Mutating a Minibinder Against Chorismate Mutase

An arginine, set between a leucine and a proline in a loop, was the landmark of the site examined here on a Bacillota chorismate mutase. The binder was a miniprotein of 64 residues.

Target sequence: MVIIAIRGATTCSANSKGSILEATTELLRAIITLNEVENTEIVSMLFTATPDITAAFPAQAARMIGLTDIPLMGAQELAVEGAPKLCIRVMLHTTQSKERSEVRHVYLNGTRVLRPDLVQKEARFEQD

Starting binder sequence: GRYDVKIDIDLDPNLTEKEVEAEIERISKAVKEAYKDDKNVDAVVLQFIYGDGYPPIVAMVNIR

Backbone model:
Amino acid sequence: MVIIAIRGATTCSANSKGSILEATTELLRAIITLNEVENTEIVSMLFTATPDITAAFPAQAARMIGLTDIPLMGAQELAVEGAPKLCIRVMLHTTQSKERSEVRHVYLNGTRVLRPDLVQKEARFEQD
Amino acid sequence: GRYDVKIDIDLDPNLTEKEVEAEIERISKAVKEAYKDDKNVDAVVLQFIYGDGYPPIVAMVNIR
């Protein structure tokens, strides 16, 4: 059995429960739809949030869209100067039968300028 | 709604960044109009293919 990782990021409009959960839900739906992920194929999800996000756990969005019985963990993102504000990231691990080159990572809203995994210029790494 | 839909869209690789943003906005609006009466579609996930060596640009259009 092979485990494949899918990454995603987005920004929310404010440090509020509604904005955080809406943005995270949007990100998860995009990841699932683009990669055709089934609930039973998800092994785990790790969420990070920048320090300015304090009003909700982004991982709650997974339960809101019916991704239950899946191990979820949240962590605070590193407070690097110049990094995007109000930024939520997810690492999703799946048992899908795919090559790593077929995985579609997702960067929404304020993170759309990040193109880390498909950019041929390895010297430039934009992380928001 | 019953499901989300994905659509891949090729962008002219010669567009500037401003023109890319404008084109994404234009296409997103057209997609919303095209799907507004489809009761089965909750959202359309757009994957814009732009330029060699660049990852696709993703946008989500909520129908419902």

All structures and effects on binding described here were computed, and none was measured at the bench. The starting binder could not be placed on the target with confidence, and each trial mutated the best design so far.

The first trial made M60F, and in its presence predicted binding appeared greatly enhanced. The binder now took a defined position, with the phenylalanine on its third strand resting against the target's helical residues E26 and R29. A broad, rigid ring probably covered the aliphatic stems of these charged side chains better than flexible methionine could. M60F was carried forward.

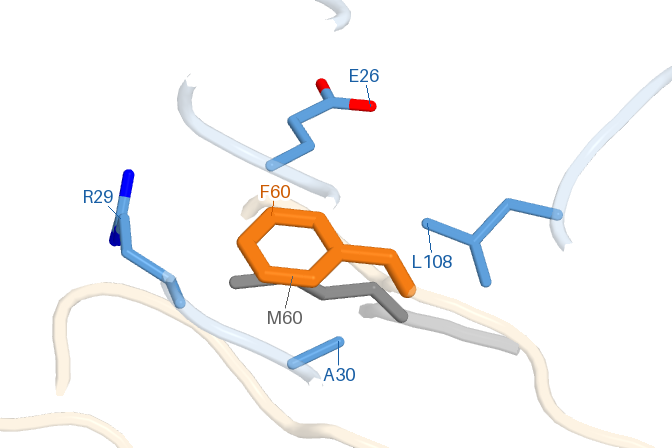
M60F, with the old side chain in gray, the new one in orange, and target residues E26, R29, A30 and L108 in blue. Here and below, any dashes link polar atoms that lie close in one sampled model; the text counts only contacts that most of the models share.

Trial 2 made D4E, which the prediction marked as a heavy loser for binding. The aspartate, in a binder loop, had formed a salt bridge with target R29, whereas the variant had no reliable placement. Glutamate kept the charge and added only a methylene, so the reach of the side chain seemed to matter. D4 was retained.

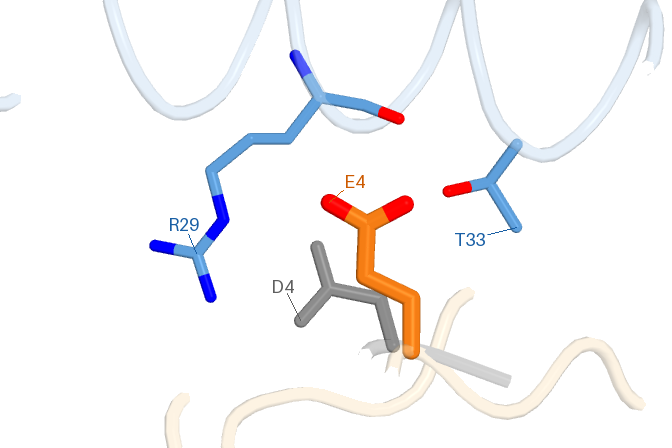
D4E, overlaid on the earlier pose, with target R29 and T33.

In trial 3, variant G53Q gave roughly unchanged predicted affinity. Neither glycine nor glutamine at this loop position made a lasting contact with the target, which plausibly explained the indifference. The glycine stayed.

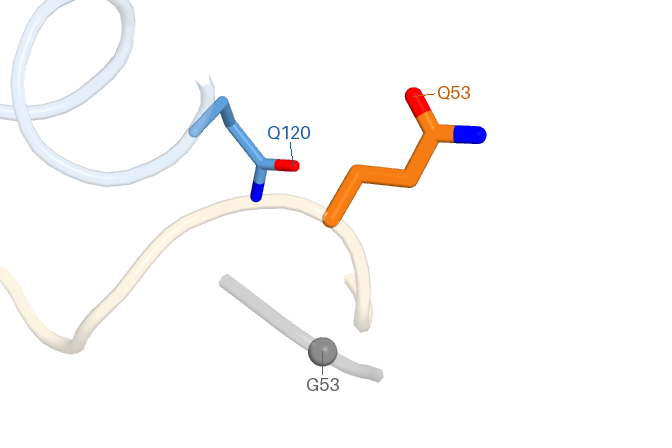
G53Q and target Q120, with the earlier binder overlaid on the new pose.

Trial 4 evaluated G53A with F60R, a pair that badly hurt modelled binding. Position 53 had held no steady contact, but F60 had lain against target E26 and R29, and the variant no longer docked convincingly. Arginine may have been repelled by target R29, although the two mutations were not separated. Neither was kept.

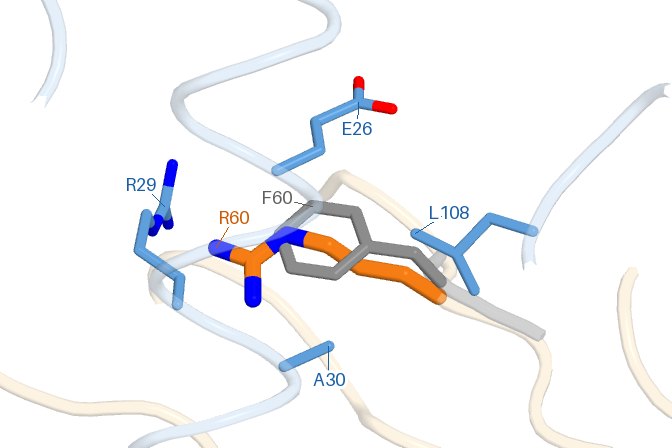
F60R, overlaid on the earlier pose, with target E26, R29, A30 and L108.

In the E17R and F60L variant of trial 5, predicted recognition of the target was far poorer. E17, in the binder's first helix, had leaned on target L114, so two contact points changed together and no dependable pose remained. The reversed charge, the smaller side chain at position 60, or both could have been responsible. The pair was discarded.

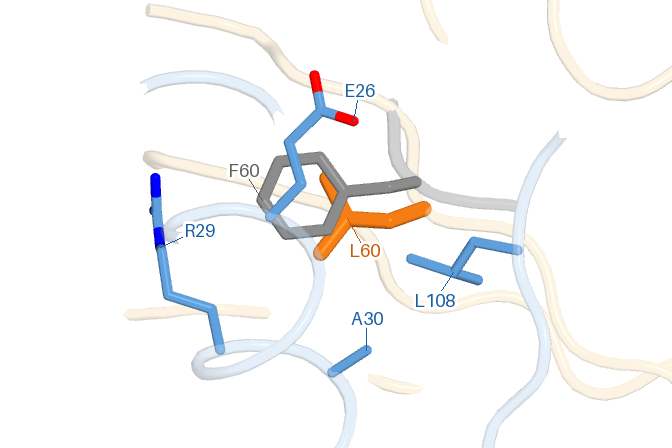
F60L with target E26, R29, A30 and L108.

After G53D and F60M in trial 6, the binder was expected to bind much more loosely. D53 found no steady partner, methionine still touched target E26 and R29, and binder Y54 even gained packing and a hydrogen bond with target R115. The contacts alone did not explain the loss, but it agreed with the first trial's preference for phenylalanine over methionine. Both mutations were dropped.

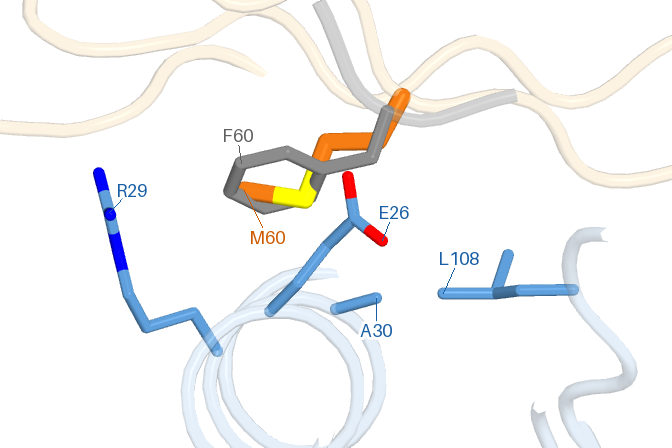
F60M with target E26, R29, A30 and L108.

Trial 7 introduced D8N, and with it computed binding appeared diminished. The aspartate on the binder's first strand had no regular partner, while asparagine formed a hydrogen bond to the backbone of target F125, near the end of that chain. An added hydrogen bond was thus no guarantee of improvement, and the cause of the decline was unclear. D8 remained.

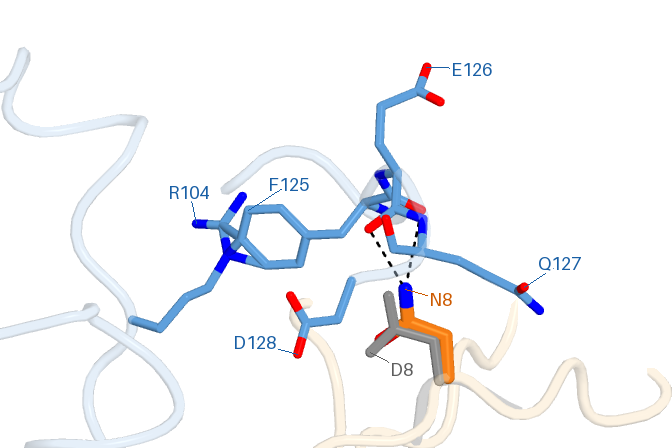
D8N with target R104, F125, E126, Q127 and D128.

Trial 8 combined E17R with F60I, a loser for predicted binding by a wide margin. The former contacts with target L114, E26 and R29 gave way to an uncertain placement. As in trial 5, this result alone could not divide the blame between the mutations, and neither was adopted.

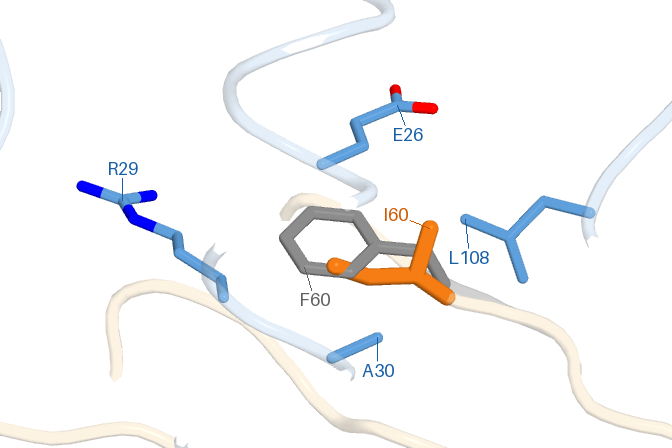
F60I in the double mutant, with target E26, R29, A30 and L108.

In trial 9, variant F60I alone gave a large loss of predicted affinity. Without the ring against target E26 and R29, the binder again lacked a settled position, so E17R had not been needed for the preceding failure. Hydrophobicity was apparently insufficient, perhaps because branched isoleucine offered neither the reach nor the flat face of phenylalanine. F60 stayed.

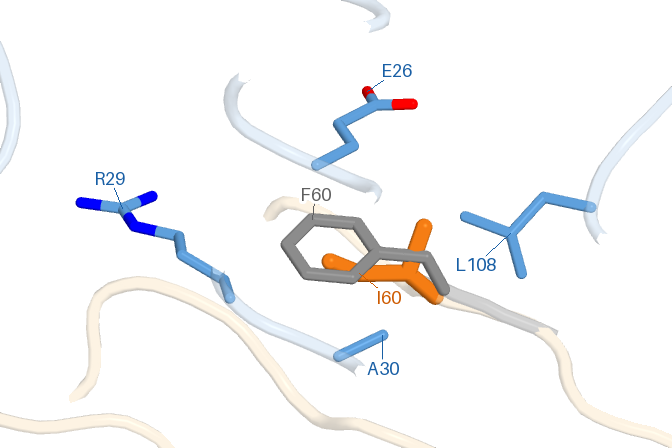
F60I alone, with target E26, R29, A30 and L108.

Trial 10 evaluated N62K, which helped modelled binding. On the third strand, the asparagine's hydrogen bond to target E26 was replaced by a salt bridge from lysine to target E22. A longer, positively charged side chain probably suited this acidic stretch of the target. N62K joined M60F in the best design so far.

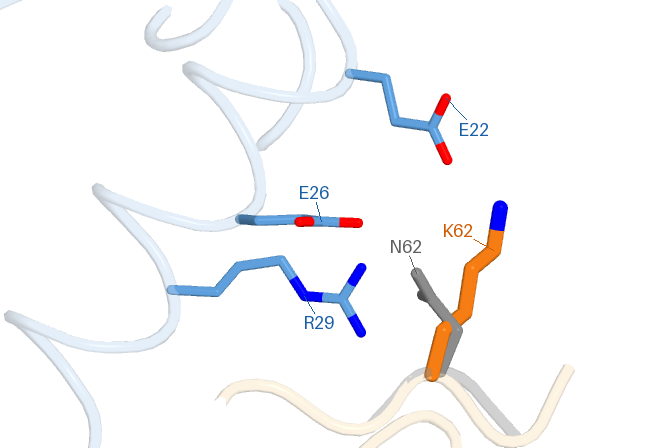
N62K with target E22, E26 and R29.

In the I7L and Y50I variant of trial 11, predicted recognition was better. Position 7, on the first strand, had no persistent target contact before or after. At loop position 50, tyrosine had packed against target R115 and hydrogen bonded to it, whereas isoleucine gave up that bond and lay against both R115 and P116. Elsewhere, the backbone of binder P13 gained a hydrogen bond to target R115 and binder I57 reached target P116, while the salt bridge from binder K62 to target E22 disappeared.

The smaller side chain may have let the target loop nestle closer, but a contribution from I7L could not be excluded. Both mutations were carried forward.

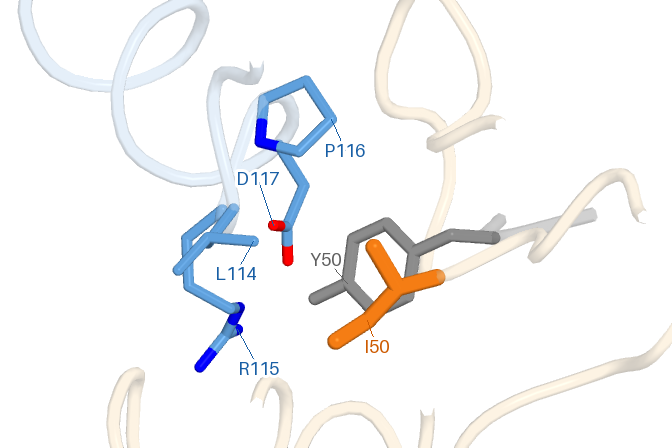
Y50I with target L114, R115, P116 and D117.

After D8N was tried again in trial 12, the binder was expected to bind about as before. This time neither aspartate nor asparagine engaged the target steadily. The contrast with trial 7 suggested that the effect of a mutation depended on the rest of the design. It was not kept.

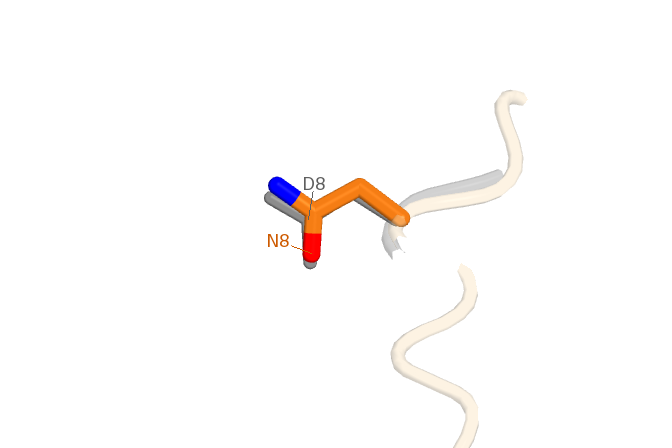
D8N, with no target residue near enough to be drawn.

Trial 13 made E17Y, and in its presence predicted binding appeared weaker. Glutamate had rested on target L114 and R115, but tyrosine met target E122 and F125, and the binder shifted. Binder E21 gained a salt bridge with target R112, and binder Y54 and P55 met target K121 and R115, respectively. In exchange, the backbones of binder P13 and L15 lost their hydrogen bonds to target R115, and binder V20 left target L114. The bulky ring seemed to have drawn the binder into a less favorable arrangement, and E17 was retained.

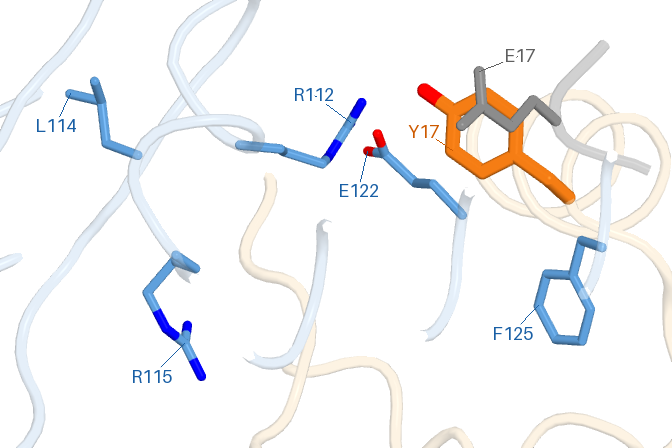
E17Y with target R112, L114, R115, E122 and F125.

Trial 14 made Y54V, which counted as a loser for computed binding. The loop tyrosine had lain against target Q120, while valine only grazed target R115. Binder E17 lost its contact with target R115, and binder I50 and I57 lost theirs with target P116, although binder K62 regained its bridge to target E22. Valine was probably too short to brace this edge of the interface. Y54 stayed.

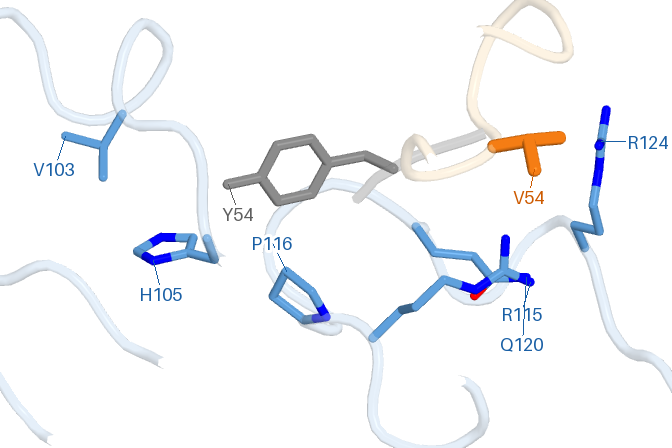
Y54V with target V103, H105, R115, P116, Q120 and R124.

In trial 15, variant I57M gave a loss of predicted affinity. Isoleucine on the third strand had touched target R112, L114 and P116, but methionine kept only R112. Target R115 also lost its hydrogen bonds to the backbones of binder P13 and L15, along with its packing against binder I50. New salt bridges from binder E21 and K62 to target R112 and E22, respectively, did not compensate. The compact, branched isoleucine seemed to fit the target loop better, and it was retained.

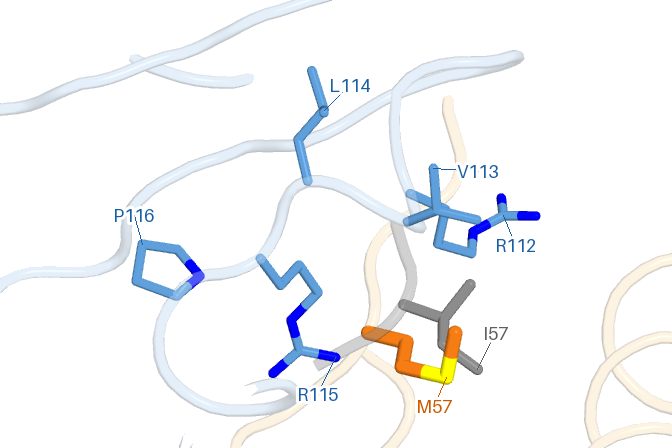
I57M with target R112, V113, L114, R115 and P116.

Trial 16 evaluated F60K, which severely hurt modelled binding. With the ring gone from target E26 and R29, no trustworthy pose emerged. Lysine might in principle have paired with that glutamate, but the site apparently favored a flat surface over a flexible, charged chain. The mutation was rejected.

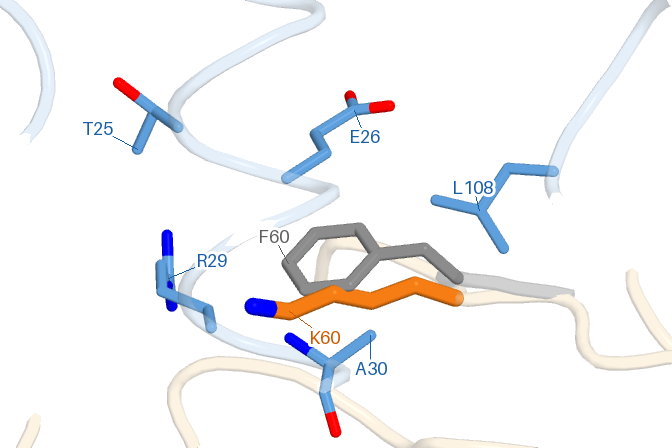
F60K, overlaid on the earlier pose, with target T25, E26, R29, A30 and L108.

The best design overall came from trial 11 and carried I7L, Y50I, M60F and N62K. It was predicted to bind far better than the starting binder, through a confidently modelled interface.

Final binder sequence: GRYDVKLDIDLDPNLTEKEVEAEIERISKAVKEAYKDDKNVDAVVLQFIIGDGYPPIVAFVKIR

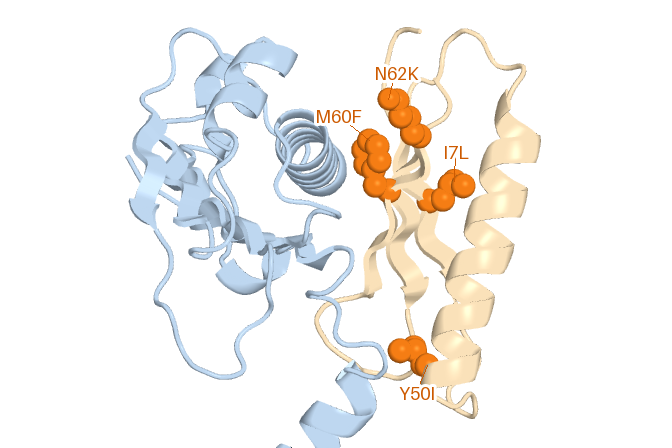
The final complex, with the target in pale blue, the binder in pale orange, and side chains that differ from the start as orange spheres.

The predictions favored a binder that held both a helix and a loop of this target. At the helix, they favored phenylalanine at binder position 60 against target E26 and R29, and the short aspartate at position 4 paired with target R29. Lysine was preferred to asparagine at position 62, although its salt bridge was absent from the final model. Binder K6, V45, Q47 and V58 gathered around target L34, but their preferences went untested.

At the loop, the predictions favored isoleucine at binder position 57, tyrosine at 54, glutamate at 17, and isoleucine at 50 in company with leucine at 7. This arrangement covered target L114 through P116 and let target R115 hydrogen bond to the binder's backbone. The changes to avoid, by these predictions, were aliphatic or positively charged replacements for F60, a longer acid at 4, a bulky ring at 17, a small side chain at 54 and a flexible one at 57. Salt bridges gained elsewhere did not repay a looser modelled fit around target R115.